The starting design is a nanobody modelled against large ribosomal subunit protein eL31 from a Candidatus Lokiarchaeota archaeon. All structures and binding effects here are computed predictions, not laboratory measurements.

Target: MDERIYTVPLRKVYWTGSKRKRANRAVKEVKQFVDRHMKPDFLLIEQEVNQKIWSRGIEKPPRKLRIRATKNAENLVRVYLAEG

Starting nanobody: QVQLQESGGGLVQAGGSLRLSCAASGSLENFGLVGWYRQAPGKEREFVAGIIRGRYEVYADSVKGRFTISRDNAKNTVYLQMNSLKPEDTAVYYCAVASKGHRIFINGPDNPGLYWGQGTQVTVSS

The two are predicted to dock like this:
């Protein structure tokens, strides 16, 4: 079991695109970030991460997000909030 | 182009149990992920439970200890035993499969390799 802590910058979701899709783009950025850094075969983002991104509504995701990602022997990566 | 048919949904009181079934038109051994998703009204589809590479069971934290996934390869059928049901479990439940190979994003429909059926309604009354 491999475990890593990341701070995922999400500010770019505010720079371009519709504000009505910011939370969706923020979730996509977390997925892409973990995909680049850990190269999972299977990626599962836990609901607490999604809930944090949407907690202030679709237009106001966090500007950054601190996550804890675990990788098991099946190359399944699970992503949790690091501080909640 | 696998075809998936869910069954076993219905109305149940809180604390109750249901068993969902999903019949597949082809061998389940051909897929890297076989599992269940659900979509509550006004919410996005979310992962519930799955079997990775035919043996490793994965559960969403909200259902761990209450739901059990299993399969019968001879019948090409996957099951979801749902115990201790809560009103929050009310949703349309979808059987889903993903091809072997590259990355599988388990969190639902933005993975083009995911295939799912029409869904079965589960309603949990208080």
């Amino acid at each position: 079991m491999d475990e890593r802590i990341y701070t995922v910058p999400l500010r770019k979701v505010y720079w371009t695109g519709s504000k009505r899709k910011r939370a969706n783009r923020a979730v996509k950025e977390v997925k892409q970030f973990v995909d680049r850094h850990m190269k999972p075969d299977f990626l599962l983002i836990e609901q607490e991460v999604n809930q944090k991104i949407w907690s202030r509504g679709i237009e106001k995701p966090p500007r950054k997000l601190r996550i804890r990602a675990t990788k098991n022997a099946e190359n399944l990566v699970r992503v949790y909030l690091a501080e909640g | 182009q696998v075809q998936l048919q869910e069954s076993g949904g219905g109305l149940v009181q809180a604390g109750g149990s249901l068993r969902l079934s999903c019949a597949a038109s082809g061998s389940l051994e051909n897929f890297g992920l076989v599992g269940w998703y659900r979509q509550a009204p006004g919410k996005e589809r979310e992962f519930v439970a799955g079997i990775i590479r035919g043996r490793y069971e994965v559960y969403a934290d909200s259902v761990k200890g209450r739901f059990t996934i299993s399969r019968d390869n001879a019948k090409n059928t996957v099951y979801l035993q749902m115990n201790s049901l809560k009103p929050e479990d009310t949703a349309v439940y979808y059987c889903a499969v993903a091809s072997k190979g590259h990355r599988i994003f388990i969190n639902g429909p933005d993975n083009p390799g995911l295939y799912w059926g029409q869904g079965t309604q589960v309603t949990v009354s208080s």

Numbering is sequential along each chain, rather than by an antibody scheme. The nanobody's CDR3 pairs backbone to backbone with target D41 and L43, at the edge of a strand, and reaches helical D35. CDR2 covers target F42, E74 and L76. Each mutant is compared with the parent sequence, the best design so far. Replacements are always in the nanobody, and the residues they touch are the target's.

## Mutant 1

Problem: I52 rests on target F42 and L76, R53 forms salt bridges with D41 and E74, Y56 hydrogen-bonds to N72, and D110 grazes K31. What do I52S, R53D, Y56R and D110S do together?

Solution: The mutant scores far below the parent sequence, with no reliable binding pose. Lost hydrophobic cover and an aspartate facing acidic residues are plausible causes.

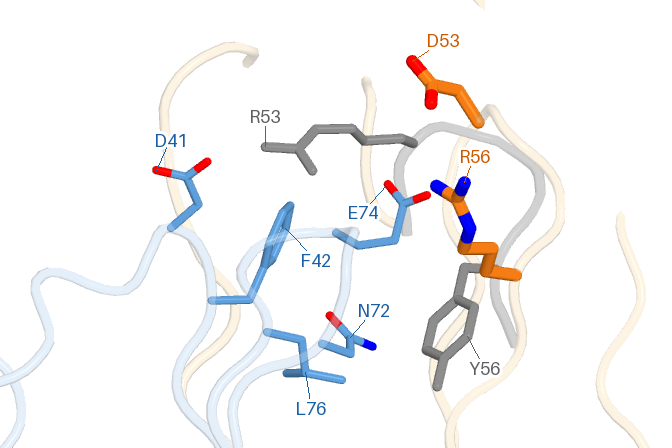
Y56R and R53D laid onto the earlier pose near D41, F42, N72, E74 and L76, with old side chains gray, new ones orange and target residues blue. In every panel, a dashed line is a polar contact in that particular model; the discussion ignores those that don't recur across predictions.

## Mutant 2

Problem: V58 in CDR2 touches target L76. How does the longer V58L fare?

Solution: It is predicted to be neutral and is not kept. Leucine also reaches L44 and R78, but nanobody F47 leaves L44 and I106 leaves F42, so gains and losses may cancel.

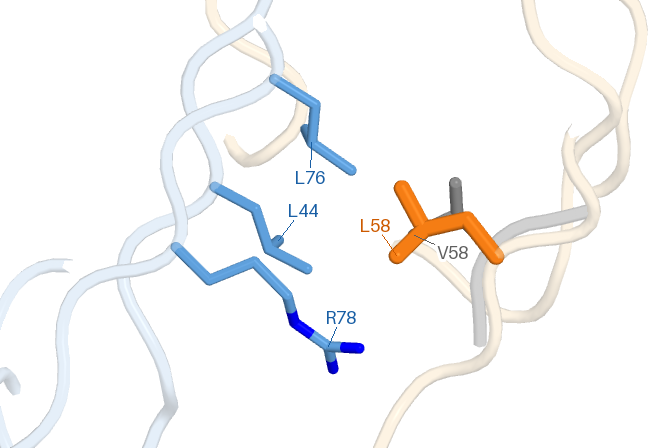
V58L beside target L44, L76 and R78.

## Mutant 3

Problem: R53 bridges target D41 and E74, while F105 in CDR3 lies against D35 and L43. What follows from R53K with F105K?

Solution: The pair underperforms in silico. K53 keeps only the D41 salt bridge, and K105 touches just K31, a like charge. Either change could be responsible.

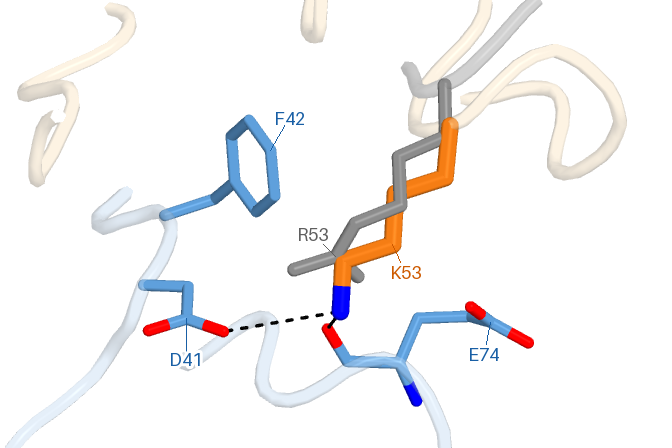
R53K with target D41, F42 and E74.

## Mutant 4

Problem: G32 in CDR1 skims target F42, and I104 contacts that ring while pairing with the D41 and L43 backbone. What about G32S and I104V?

Solution: This mutant outperforms in silico and becomes the parent sequence. S32 now packs against F42, and valine, well suited to strands, preserves the contacts of I104. A snugger fit around F42 may explain the gain, though neither replacement is tested alone.

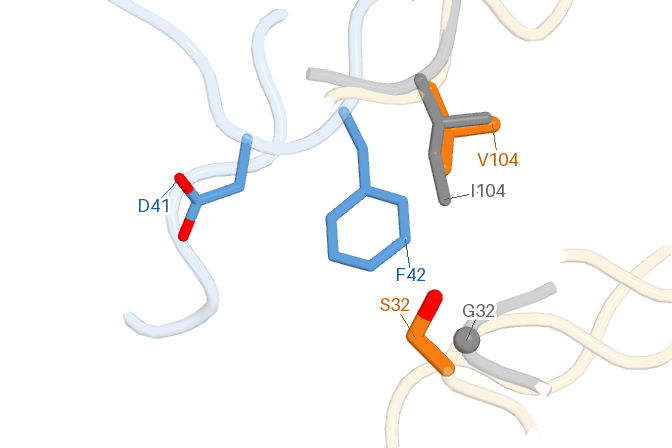
I104V and G32S near target D41 and F42.

## Mutant 5

Problem: Y56 hydrogen-bonds to target N72 and lies across E74 and L76, while H102 hardly meets D41. How do Y56D and H102Y compare?

Solution: They are predicted to diminish binding. D56 retains the hydrogen bond but gives up L76 and puts negative charge beside E74. That seems the likelier cause, since Y102 remains peripheral.

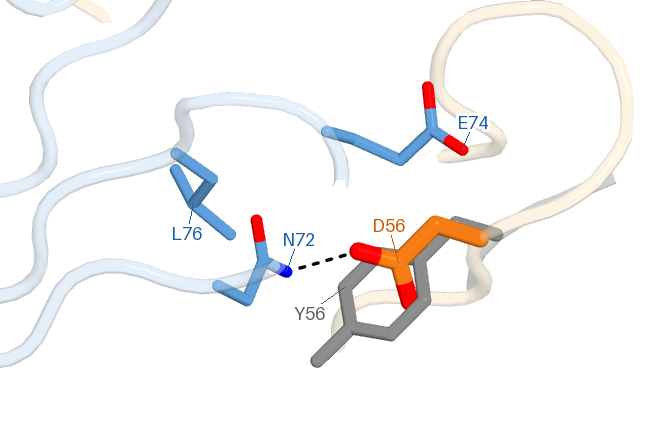
Y56D with target N72, E74 and L76.

## Mutant 6

Problem: I52 covers target F42 and L76. N107 in CDR3 touches L44 and hydrogen-bonds to the I45 backbone. What happens with I52L and N107W?

Solution: The mutant scores below the parent sequence. L52 keeps both partners. W107 leans on I45 and bonds to K31 through its own backbone, but the I45 hydrogen bond is gone, which may account for the drop.

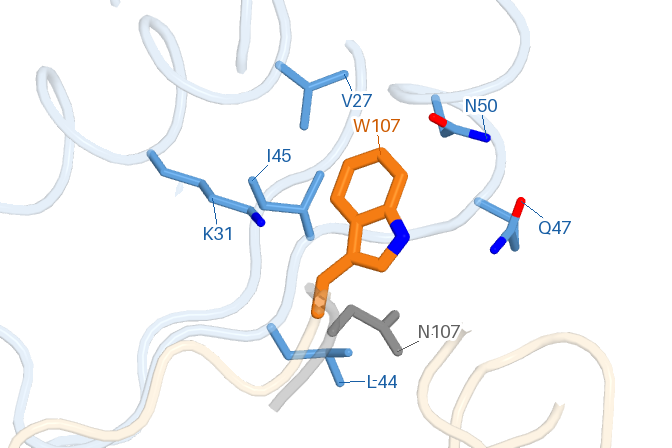
N107W among target V27, K31, L44, I45, Q47 and N50.

## Mutant 7

Problem: F105 now sits against target K31, D35 and L43. What is the effect of F105D?

Solution: It is predicted to boost binding and is carried forward. Aspartate gives up D35 and L43 but forms a salt bridge with K31. Pairing with that lysine appears to be worth more than aromatic packing here.

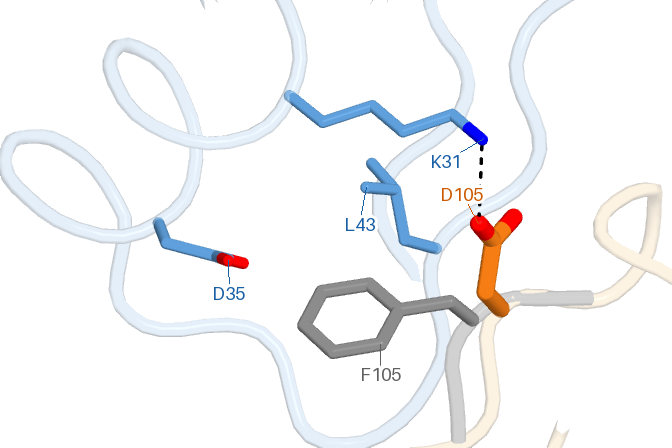
F105D with target K31, D35 and L43.

## Mutant 8

Problem: L28 in CDR1 has no lasting target contact, and N107 bonds to the I45 backbone. What comes of L28I plus N107I?

Solution: The pair is predicted to be strongly deleterious. I28 still makes no steady contact, while I107 loses the hydrogen bond and touches F42 instead. Nanobody I52 leaves L76 and R55 loses a salt bridge with E74, suggesting a shifted pose.

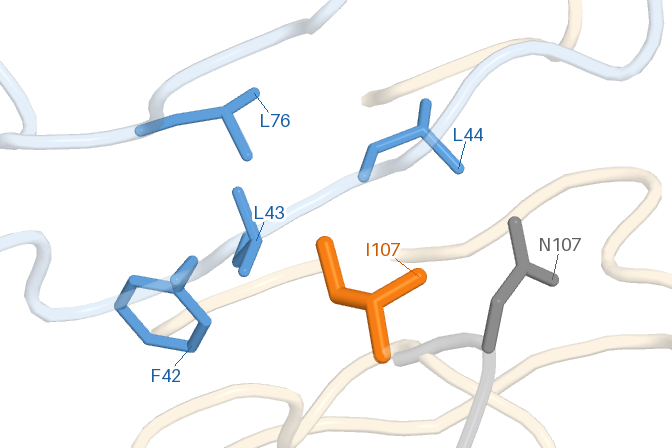
N107I near target F42, L43, L44 and L76, with the old binder laid onto the new pose.

## Mutant 9

Problem: H102 in CDR3 only brushes target D41. Does H102K change anything?

Solution: It scores level with the parent sequence, which stays. Lysine also just brushes D41, apparently too loosely for the opposite charges to matter.

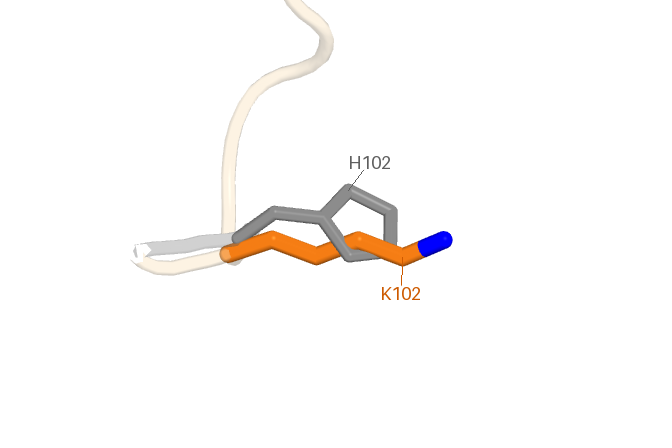
H102K, with no target residue close enough to draw.

## Mutant 10

Problem: I52 contacts target F42, E74 and L76, and N107 holds the I45 backbone. How does I52L combine with N107I?

Solution: The mutant underperforms badly in silico. L52 retains F42 and L76, and I107 spreads over F42, L43 and L44. This hydrophobic contact seemingly cannot make up for the missing hydrogen bond.

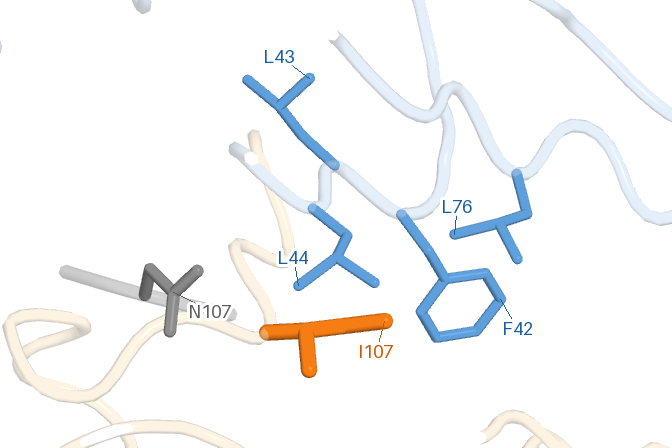
N107I with target F42, L43, L44 and L76, the old binder laid onto the new pose.

## Mutant 11

Problem: S32 touches target F42, R103 forms a salt bridge with D35, I106 pairs with the L43 backbone and rests on L44, and G108 grazes K31. What do S32V, R103W, I106Q and G108D yield?

Solution: They are predicted to diminish binding sharply. V32 and D108 keep similar contacts, but W103 loses the salt bridge, and Q106 trades its pairing and packing for a bond to the I45 backbone. Both losses probably loosen CDR3.

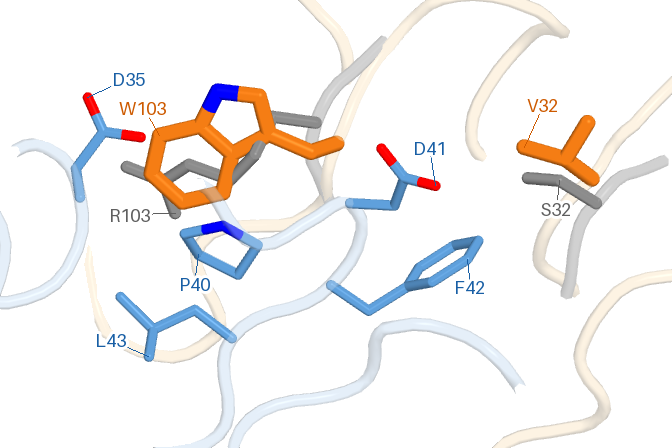
R103W and S32V near target D35, P40, D41, F42 and L43.

## Mutant 12

Problem: N107 lies on target L44 and bonds to the I45 backbone. What does N107I do alone?

Solution: It scores far below the parent sequence. I107 touches F42 and L44, and CDR2 again loses contacts with L76 and E74. This replacement suffices for a large drop, probably because isoleucine's side chain cannot hydrogen-bond.

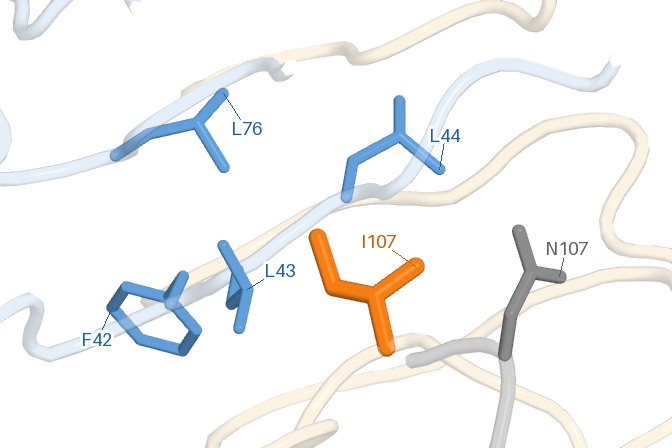
N107I alone beside target F42, L43, L44 and L76, with the old binder laid onto the new pose.

## Mutant 13

Problem: The Y59 backbone bonds to target R78, and D105 pairs with K31. What results from Y59P and D105Y?

Solution: The predicted effect is strongly deleterious. P59 keeps the R78 bond. Y105 packs much as phenylalanine did and hydrogen-bonds to D35, but forfeits the salt bridge. That loss likely matters, though proline may also strain the backbone.

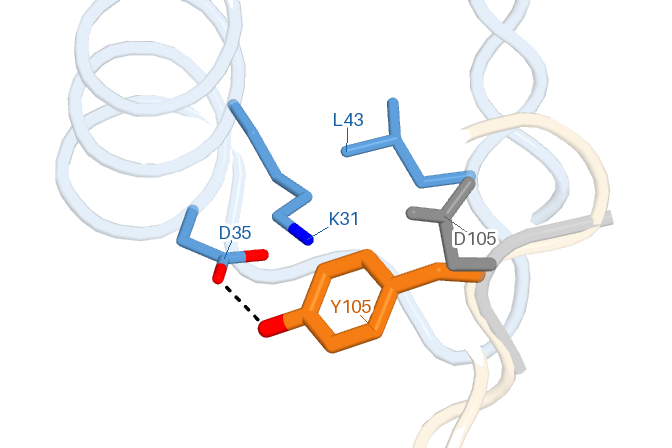
D105Y with target K31, D35 and L43.

## Mutant 14

Problem: I52 covers target F42 and L76, R53 bridges D41 and E74, D105 pairs with K31, and N107 bonds to I45. How do I52F, R53M, D105Q and N107Y fare?

Solution: The mutant ranks far below the parent sequence in silico, and its pose is uncertain. Removing polar anchors from both loops at once is a plausible explanation.

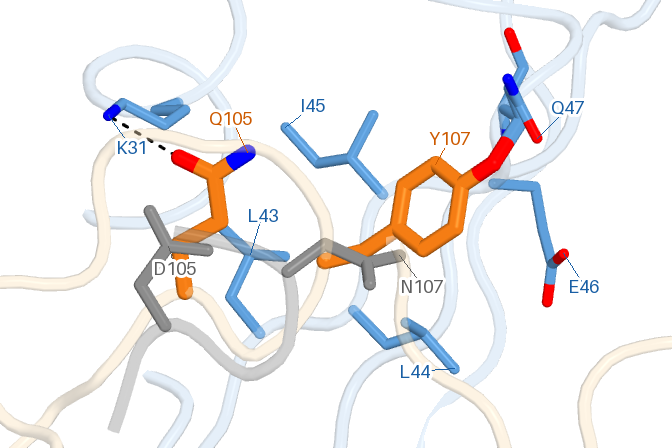
N107Y and D105Q near target K31, L43, L44, I45, E46 and Q47.

## Mutant 15

Problem: L33 in CDR1 skims target F42, I52 covers F42, E74 and L76, R53 bridges D41 and E74, and V58 touches L76. What about L33M, I52L, R53N and V58L?

Solution: The set is predicted to be beneficial and becomes the parent sequence. M33 stays marginal, L52 keeps F42 and L76, and L58 adds L44. N53 stays on F42 and swaps the salt bridges for a hydrogen bond to E74, against which nanobody R55 now packs. Hydrogen bonds to N72 and R78 disappear, so the contacts do not clearly explain the gain, and no single replacement can take credit.

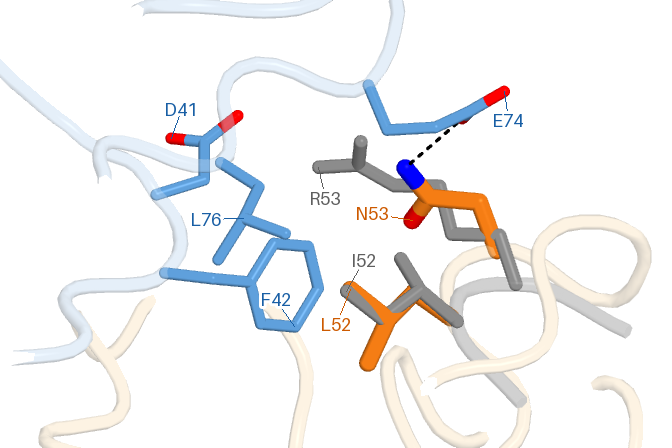
R53N and I52L with target D41, F42, E74 and L76.

## Mutant 16

Problem: S99 in CDR3 makes no persistent target contact. What does S99R do?

Solution: It is predicted to be neutral and is not adopted. Arginine finds no steady partner either.

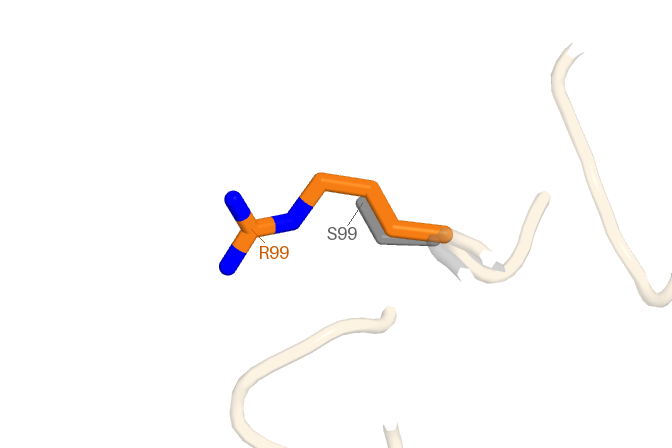
S99R, with no target residue near enough to show.

## What the target wants

The best design is mutant 15, which scores far above the start with a confidently modelled interface. It carries G32S, L33M, I52L, R53N, V58L, I104V and F105D.

Final nanobody: QVQLQESGGGLVQAGGSLRLSCAASGSLENFSMVGWYRQAPGKEREFVAGILNGRYELYADSVKGRFTISRDNAKNTVYLQMNSLKPEDTAVYYCAVASKGHRVDINGPDNPGLYWGQGTQVTVSS

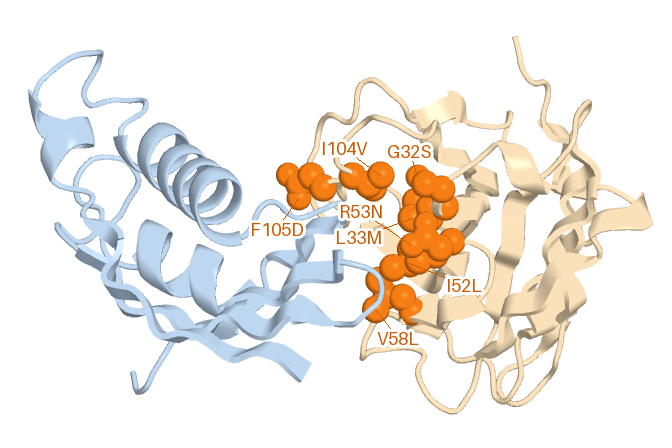
The final complex, with the target pale blue, the nanobody pale orange and side chains that differ from the start as orange spheres.

The predictions favor a CDR3 that pairs with the backbone of target D41 and L43 through branched hydrophobic residues, V104 and I106. Charges flank this pairing: R103 meets target D35, and D105 meets K31. Asparagine is favored at 107, where every mutant replacing it scores lower, although it is not among the final model's steady contacts.

Target F42, L44 and L76 suit hydrophobic cover from nanobody L52, Y56 and L58, with small S32 beside F42. Target E74 suits hydrogen-bond donors and positive charge, supplied by N53 and R55, so arginine at 53 is dispensable in this setting.

The predictions argue against bulky or hydrophobic residues at 107 and, less conclusively, against acids at 53 or 56 or losing the charges at 103 and 105. Added positive charge at 99 or 102 brings no predicted gain.